# Side-chain changes in a minibinder against a Streptomyces F5/8 type C domain-containing protein

The target is an F5/8 type C domain-containing protein from Streptomyces, possibly a single domain of it.

Target sequence: MTDIYFRSVGRDSVLLLNVPPDTDGLLPAADVARLREFRGRIDRELPEDLARGARTAAAPGCLTVDLGMEREVDRIRLAEDIRHGQQIEGFAVEAETDGEWSQVAAAGTVGASRILLLAAPVRARRWRVRVTAARAAVHIAEFGLYRSRN

Starting minibinder: SMTRAVERLADRNPGALLVDIPHEPNGPPIQVLFIPVVDDGEPYELIVVYNPYAPEDERLRIFLFDDDGNEVPAEFLAFLDEDGDLRIYRIN

The predicted pose of the binder on its target:
Amino acid sequence: MTDIYFRSVGRDSVLLLNVPPDTDGLLPAADVARLREFRGRIDRELPEDLARGARTAAAPGCLTVDLGMEREVDRIRLAEDIRHGQQIEGFAVEAETDGEWSQVAAAGTVGASRILLLAAPVRARRWRVRVTAARAAVHIAEFGLYRSRN
Amino acid sequence: SMTRAVERLADRNPGALLVDIPHEPNGPPIQVLFIPVVDDGEPYELIVVYNPYAPEDERLRIFLFDDDGNEVPAEFLAFLDEDGDLRIYRIN
């Protein structure tokens, strides 16, 4: 049925089928009720940023944060300073354990706000975001580290 | 790719929030994109969910919510244009 509607309306058509709710292969908040719950957890009940007031070190394409002690992290927030435009085209977030850096997340752009959920908490003292591709000079406005309360 | 198209859509919309949800250890994330929109002076939130692990015809899901958090019944046309940019139109 979906294939028939796509072909019947053509590539210039303004009509697509209703996009039905579907929880298969998604986080538990894929249906309407779960999206509201997820939205609330993201917006209103975020825990304290563990990196607030932490020592930072900036190098070309790399921002490192030292939390002062090992902390568990399962959420990461990144933001570019949009006054300098959106420049990041690829990045990785890494955590240092036992003297070695390991990637915990990666994506393309950051933009005005991006949140990365981790599959499991990662315990580390030193964290960094490494820009692997960019259009021009990068200005990171936020590198927040969080442990969800649940 | 749709993953990059969702990123570019986020970048084109001020105030957008893109959330990456891990699914497979070394696979792409499920993306949930929250876009503030205004229609006739009223604020709404468009939510674009891209799940690369779903069947092809179920990978992209689009929702509209009012400022009270209630889902607004809506139908959408969505496609990648010639430049690979995701275009979304409400059709009702």

All structures and binding outcomes here are computed predictions, with no measurements behind them.

## Phe65 to Tyr and Ala78 to Ser

In the starting binder, Phe65 rests against target Val32, while Ala78 makes no lasting contact. For this binder, the pair of changes is predicted to help binding, and the variant becomes the running best.

Tyr65 hydrogen-bonds to the backbone of target Val32 and reaches target Arg36, which also gains a salt bridge with binder Glu45 as the pose shifts. Ser78 stays uninvolved, so the tyrosine is the likelier cause, though it is not tested alone.

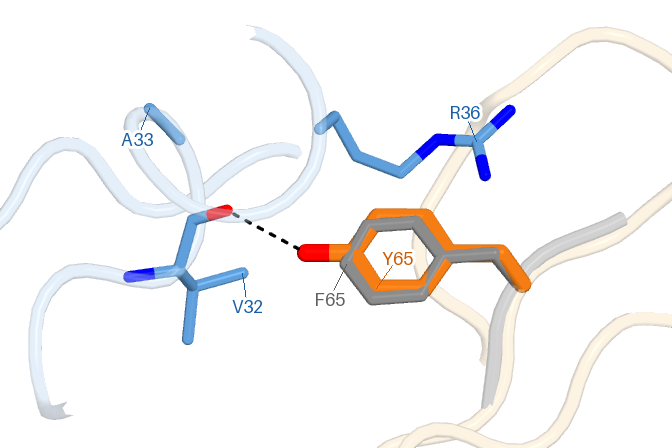
Phe65 to Tyr beside target Val32, Ala33 and Arg36, with the old side chain gray, the new one orange and target residues blue. Only one of the repeated predictions is pictured each time, with dashes for its possible hydrogen bonds; the text goes by what most predictions agree on, which may be fewer bonds.

## Glu7 to Asn, Glu45 to Arg, Ile47 to Phe and Asn70 to Asp

Binder Glu7 forms a salt bridge with target Arg114 and hydrogen-bonds to the backbone of target Gly108. Glu45 pairs with target Arg36 and Arg39, Ile47 touches target Leu35, and Asn70 has no steady partner. Following these changes, the complex shows greatly impaired predicted binding.

No reliable pose emerges, and the running best stands. Removing both carboxylates and placing an arginine opposite target arginines probably spoils the charge pairing.

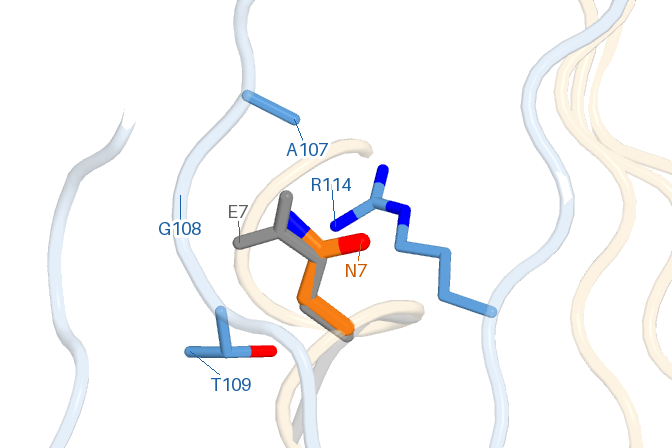
Glu7 to Asn, laid onto the earlier pose, near target Gly108, Thr109 and Arg114.

## Glu7 to Thr, Leu64 to Ile, Tyr65 to Ile and Arg87 to Tyr

Glu7 holds target Arg114, Leu64 meets target Phe6, Tyr65 covers target Val32 and Arg36, and Arg87 hydrogen-bonds to the backbone of target Met1. This variant is predicted to reduce affinity sharply and is discarded.

The binder cannot be placed with confidence. Threonine is short and uncharged, a poor substitute opposite an arginine, but any of these changes could contribute.

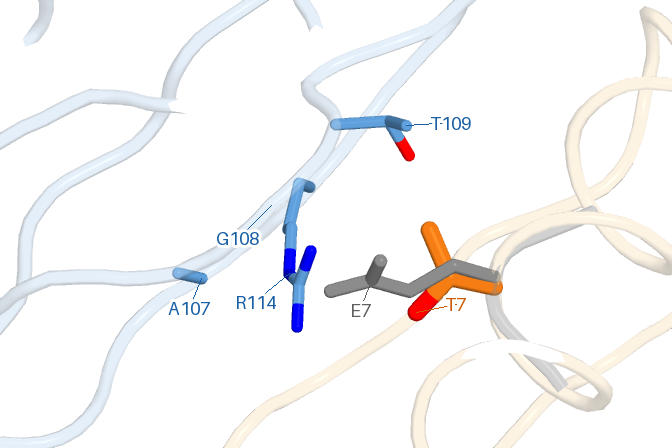
Glu7 to Thr, laid onto the earlier pose, near target Gly108, Thr109 and Arg114.

## Leu18 to Ile, Pro22 to Ala, Ile47 to Leu and Asn70 to Ile

Leu18, in the binder's first strand, makes backbone hydrogen bonds with target Ser113 and Ile115. Pro22 lies against target Leu117, Leu118 and Ala119, Ile47 meets target Leu35, and Asn70 is free. Here predicted binding worsens, and nothing is kept.

Ile18 loses the bond to target Ser113. Ala22 trades packing on target Leu117 for a backbone hydrogen bond, Leu47 only grazes the target, and Ile70 stays clear. The cost may be shared among these looser contacts.

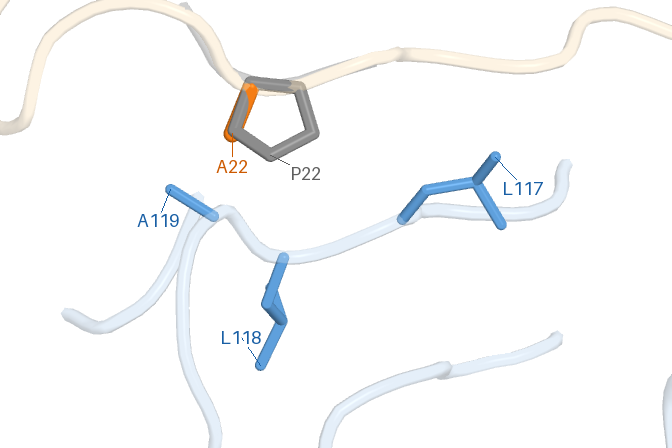
Pro22 to Ala beside target Leu117, Leu118 and Ala119, with the old binder laid onto the new pose.

## Glu7 to Gln and Pro73 to Thr

Glu7 engages target Gly108 and Arg114, whereas Pro73 sits in a loop without steady target contact. The pair is predicted to hinder binding severely and is dropped.

No dependable pose results. Glutamine keeps the reach of glutamate without its charge, which suggests that the salt bridge matters, although losing the proline could also disturb the binder.

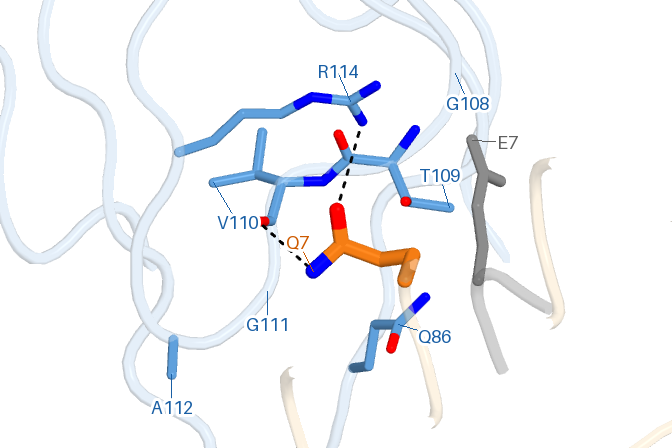
Glu7 to Gln near target Gly108, Thr109 and Arg114.

## Leu9 to Gly

Leu9 belongs to the binder's first helix and has no persistent target contact. Following this change, the modelled complex shows impaired binding, so leucine stays.

Gly9 makes no contact either, and the pose shifts. Contacts do not explain the loss; a smaller side chain may support the helix less well.

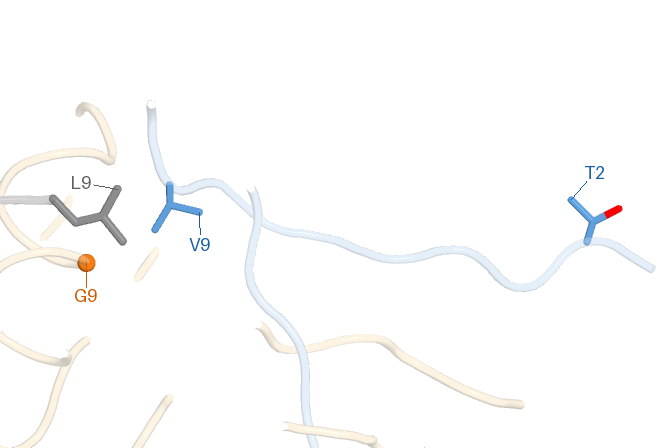
Leu9 to Gly with target Thr2 and Val9.

## Val19 to Leu

Val19, in the first strand, sits against target Phe38 and Leu117. This change is predicted to be strongly affinity-reducing, and valine is retained.

Leu19 keeps both partners and adds target Ile115, but the binder moves: Phe63 leaves target Leu35, and Tyr65 and Glu71 lose interactions with target Val32. The longer side chain probably overfills a snug site, at a cost elsewhere.

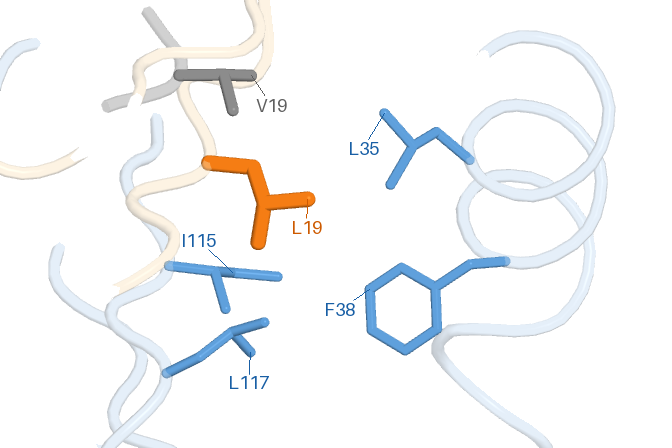
Val19 to Leu among target Leu35, Phe38, Ile115 and Leu117.

## Leu17 to Arg, Phe34 to Trp, Val49 to Ala and Phe76 to Lys

Leu17 contacts target Ser113 and Ile115, and Phe34 target Phe38 and Arg39. Val49 brushes target Leu35, while Phe76 meets target Phe6. With these changes, computed binding worsens greatly, and the running best is unchanged.

The pose is uncertain. Charges placed at hydrophobic contacts and a bulkier ring at position 34 are plausible causes that cannot be separated.

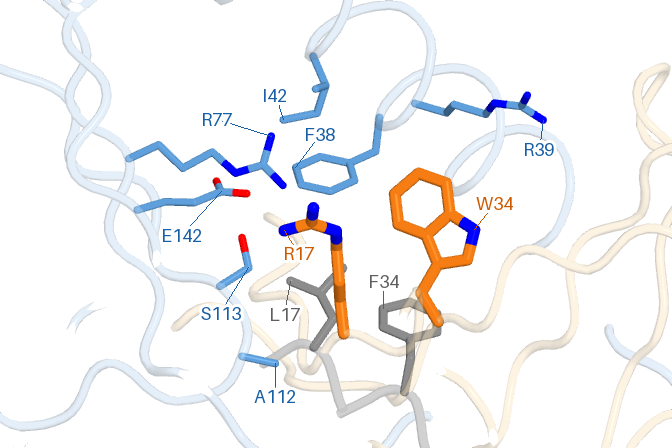
Leu17 to Arg and Phe34 to Trp near target Phe38, Arg39, Ile42 and Ser113.

## Leu9 to Ala and Pro22 to Ala

Leu9 has no steady partner, while Pro22 lies along target Leu117 to Ala119. For this binder, the pair is expected to hinder binding and is not adopted.

Ala9 just reaches target Thr2. Ala22 again bonds to the backbone of target Leu117, as alanine's amide hydrogen allows, but binder Leu18 loses its bond to target Ser113. Both variants containing Ala22 fare worse, hinting that proline suits this position better.

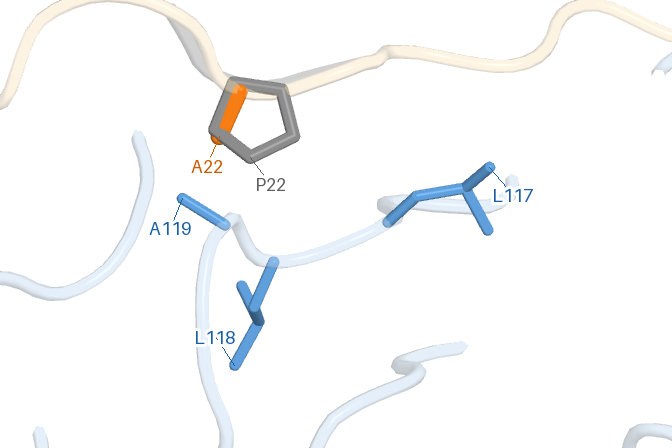
Pro22 to Ala beside target Leu117, Leu118 and Ala119, with the old binder laid onto the new pose.

## Asn13 to Tyr and Leu46 to Glu

Asn13 is a loop residue without lasting contact, and Leu46 touches target Ile4 and Phe6. Following these changes, the complex shows essentially unchanged predicted binding, and the running best stands.

Neither new residue engages the target, and binder Val37 and Leu64 also leave target Phe6. This patch seems to contribute little, unless new packing by binder Leu17 and Val19 compensates.

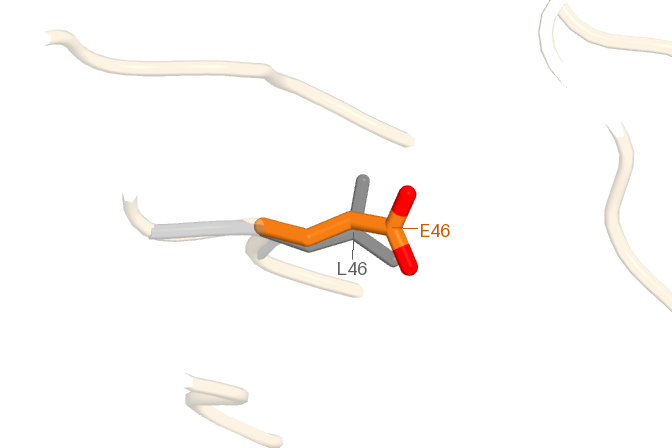
Leu46 to Glu, with the old binder laid onto the new pose and no target residue close enough to draw.

## Gln31 to Leu

Gln31, in the second strand, only skims target Arg114. The change is predicted to enhance affinity, and this variant becomes the running best.

Leu31 is just as marginal a contact, and the shifted pose loses packing on target Phe6. The contacts leave the gain unexplained.

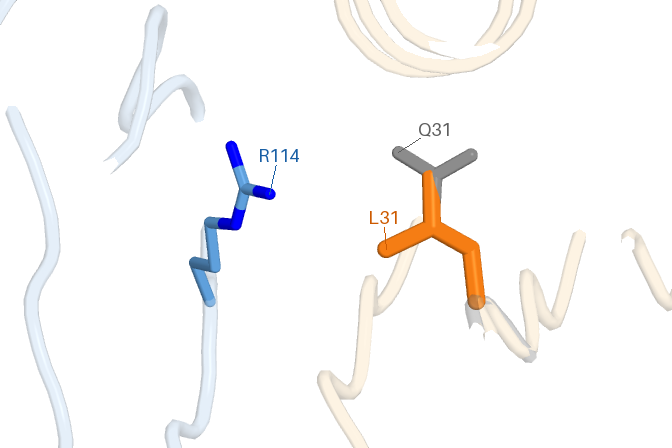
Gln31 to Leu near target Arg114, with the old binder laid onto the new pose.

## Glu7 to Ile and Phe34 to Leu

Glu7 contacts target Gly108, Thr109 and Arg114, and Phe34 lies on target Phe38 and Arg39. Here predicted binding worsens steeply, and both changes are set aside.

No trustworthy pose is found. Isoleucine's side chain offers neither charge nor hydrogen bonding, and leucine lacks the flat aromatic face of phenylalanine; either loss could be responsible.

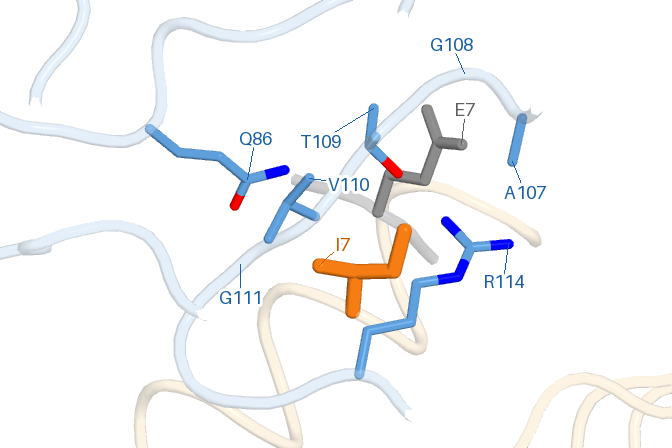
Glu7 to Ile near target Gly108, Thr109 and Arg114.

## Ala10 to Gly, Asp11 to Ala, Glu24 to Lys and Tyr65 to Phe

Ala10 and Glu24 have no steady partners. In the running best, Asp11 touches target Gln86, and Tyr65 rests on target Val32 and Arg36, now without its hydrogen bond. Together the changes are predicted to help binding, and all enter the running best.

Ala11 fits against target Gln86 and Thr109, the backbone of binder Glu7 bonds to target Thr109, and binder Leu9 and Ile35 reach target Ile4. Phe65 keeps the ring contacts, so the hydroxyl appears dispensable, while Gly10 and Lys24 remain free. The helix may sit better, but no single change can be credited.

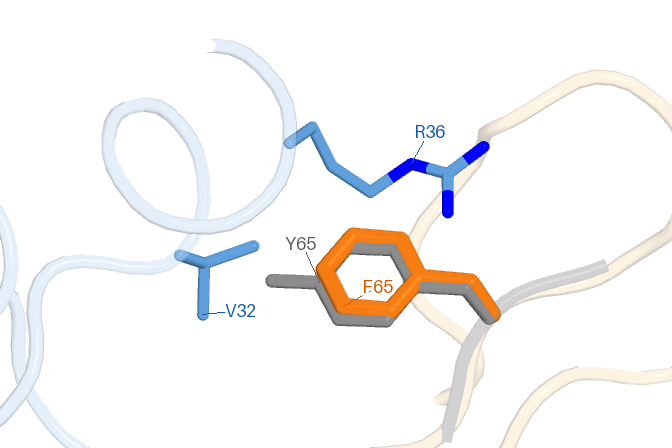
Tyr65 to Phe beside target Val32 and Arg36, with the old binder laid onto the new pose.

## Ala11 to Phe, Leu18 to Tyr, Ile62 to Met and Ile88 to Leu

Ala11 meets target Gln86 and Thr109, and Leu18 pairs with the backbone of target Ser113 and Ile115. Ile62 is free, and Ile88 grazes target Asp3, Ile4 and Tyr5. Following these changes, the complex shows severely impaired predicted binding, and none is kept.

Tyr18 loses the backbone pairing, Phe11 retains only target Thr109, and Met62 and Leu88 make no steady contact. The large rings probably push the strand and helix out of place.

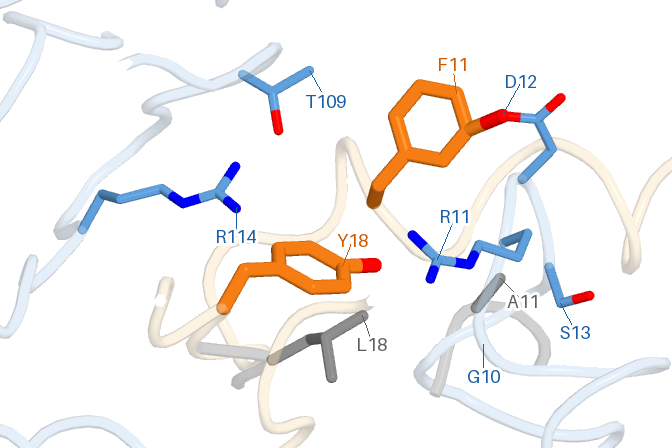
Leu18 to Tyr and Ala11 to Phe near target Arg11, Thr109 and Arg114, with the old binder laid onto the new pose.

## Glu7 to Ser and Ile21 to Thr

Glu7 binds target Gly108, Thr109 and Arg114, while Ile21 lies against target Phe38. The variant is predicted to reduce affinity greatly and is not carried forward.

Ser7 hydrogen-bonds to target Thr109 and Arg114, but the salt bridge and the bond to target Gly108 are gone. Thr21 touches target Phe38 and Leu117, bringing a hydroxyl to a nonpolar surface. Neutral hydrogen bonds may be no substitute for the charge, though the threonine could share the blame.

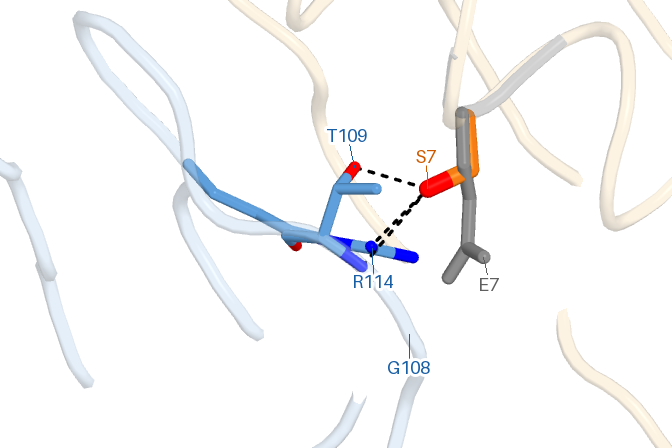
Glu7 to Ser beside target Gly108, Thr109 and Arg114, with the old binder laid onto the new pose.

## Ala11 to Gly and Glu45 to Val

Ala11 contacts target Gln86 and Thr109, and Glu45 forms salt bridges with target Arg36 and Arg39. With this pair, modelled binding worsens, leaving the running best in place.

Gly11 scarcely reaches the target, Val45 has no partner, and packing on target Ile4 disappears. Both the lost methyl group and the lost charge may count.

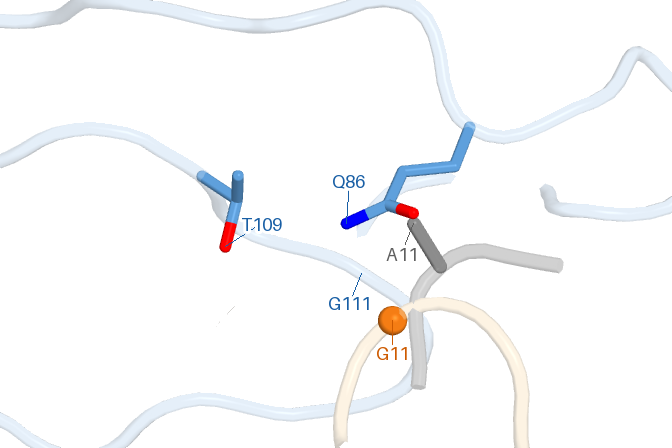
Ala11 to Gly near target Gln86, Thr109 and Gly111.

## Leu46 to Phe, Ile47 to Tyr, Pro55 to Ala and Phe76 to Ile

Leu46 rests on target Ile4 and Phe6. Ile47 lightly touches target Leu35 and Arg36, as Pro55 does target Leu26 and Phe76 does target Phe6. For this binder, the set is predicted to be roughly binding-neutral and is not adopted.

Tyr47 lies against target Leu35, Arg36 and Arg39 and hydrogen-bonds to target Arg36, while the other new residues lose contact. Gains and losses may cancel.

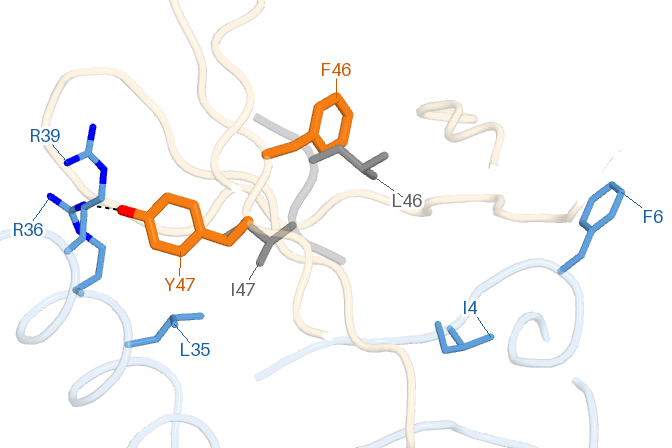
Ile47 to Tyr and Leu46 to Phe with target Ile4, Phe6, Leu35, Arg36 and Arg39.

## Ile35 to Lys, Arg61 to Gln, Phe65 to Leu and Glu71 to Gln

Ile35 touches target Ile4, and Arg61 target Ala29 and Ala30. Phe65 and Glu71 meet target Val32, with Phe65 also on target Arg36. Following these changes, the complex shows much weaker predicted binding, and the running best stands.

No convincing pose remains. A lysine at a nonpolar contact and the loss of the ring at position 65 are possible causes, neither tested alone.

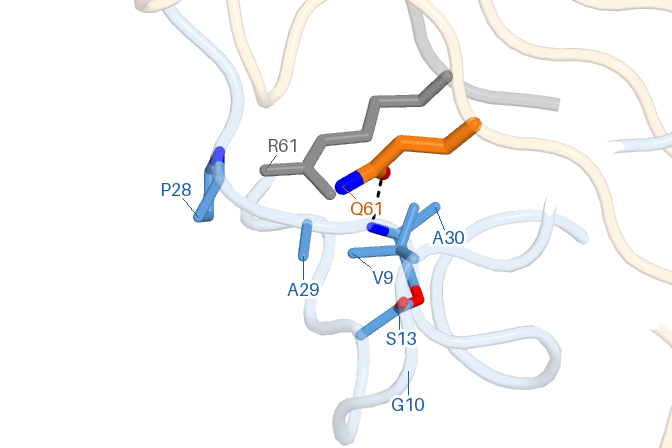
Arg61 to Gln near target Pro28, Ala29 and Ala30.

## What the target asks of a binder

The best design is the variant that introduces Ala11. It differs from the start by Ala10 to Gly, Asp11 to Ala, Glu24 to Lys, Gln31 to Leu and Ala78 to Ser, with position 65 back at Phe. It is predicted to bind far better than the start, through a confidently modelled interface.

Final sequence: SMTRAVERLGARNPGALLVDIPHKPNGPPILVLFIPVVDDGEPYELIVVYNPYAPEDERLRIFLFDDDGNEVPAEFLSFLDEDGDLRIYRIN

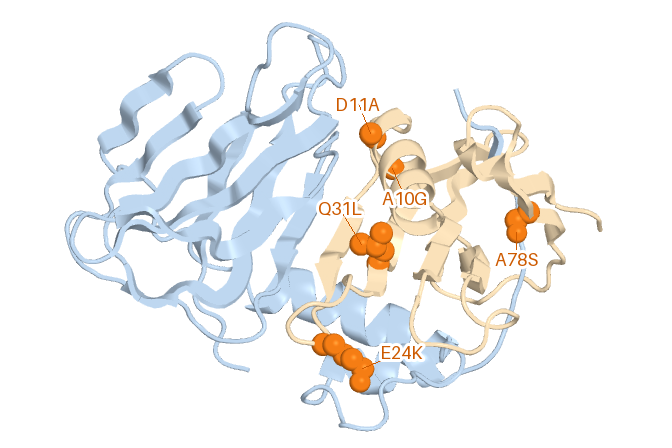
The final complex, with the target pale blue, the binder pale orange and side chains that differ from the start as orange spheres.

The predictions favor a binder strand, Ala16 to Asp20, that pairs backbone to backbone with target Ser113, Ile115 and Leu117, with leucine at position 18 and proline at 22. They also favor acidic side chains opposite the target's arginines: Glu7 and Asp20 for Arg114, and Glu45 for Arg36 and Arg39. Every variant replacing Glu7 fares far worse, although each carries other changes.

Around target Phe38, the predictions favor closely fitted hydrophobic residues, namely Val19, Ile21 and Phe34, and an aromatic ring at position 65 over target Val32 and Arg36. A small alanine at position 11 suits target Gln86 and Thr109. Leu9 and Leu31 are preferred for reasons their contacts do not settle, while packing on target Phe6 appears expendable.

The predictions argue against enlarging Val19 even to leucine and against glycine at position 9. Less directly, they disfavor removing the carboxylates that face the target's arginines, placing large rings at positions 11 and 18, and putting charges into hydrophobic contacts near the paired strand.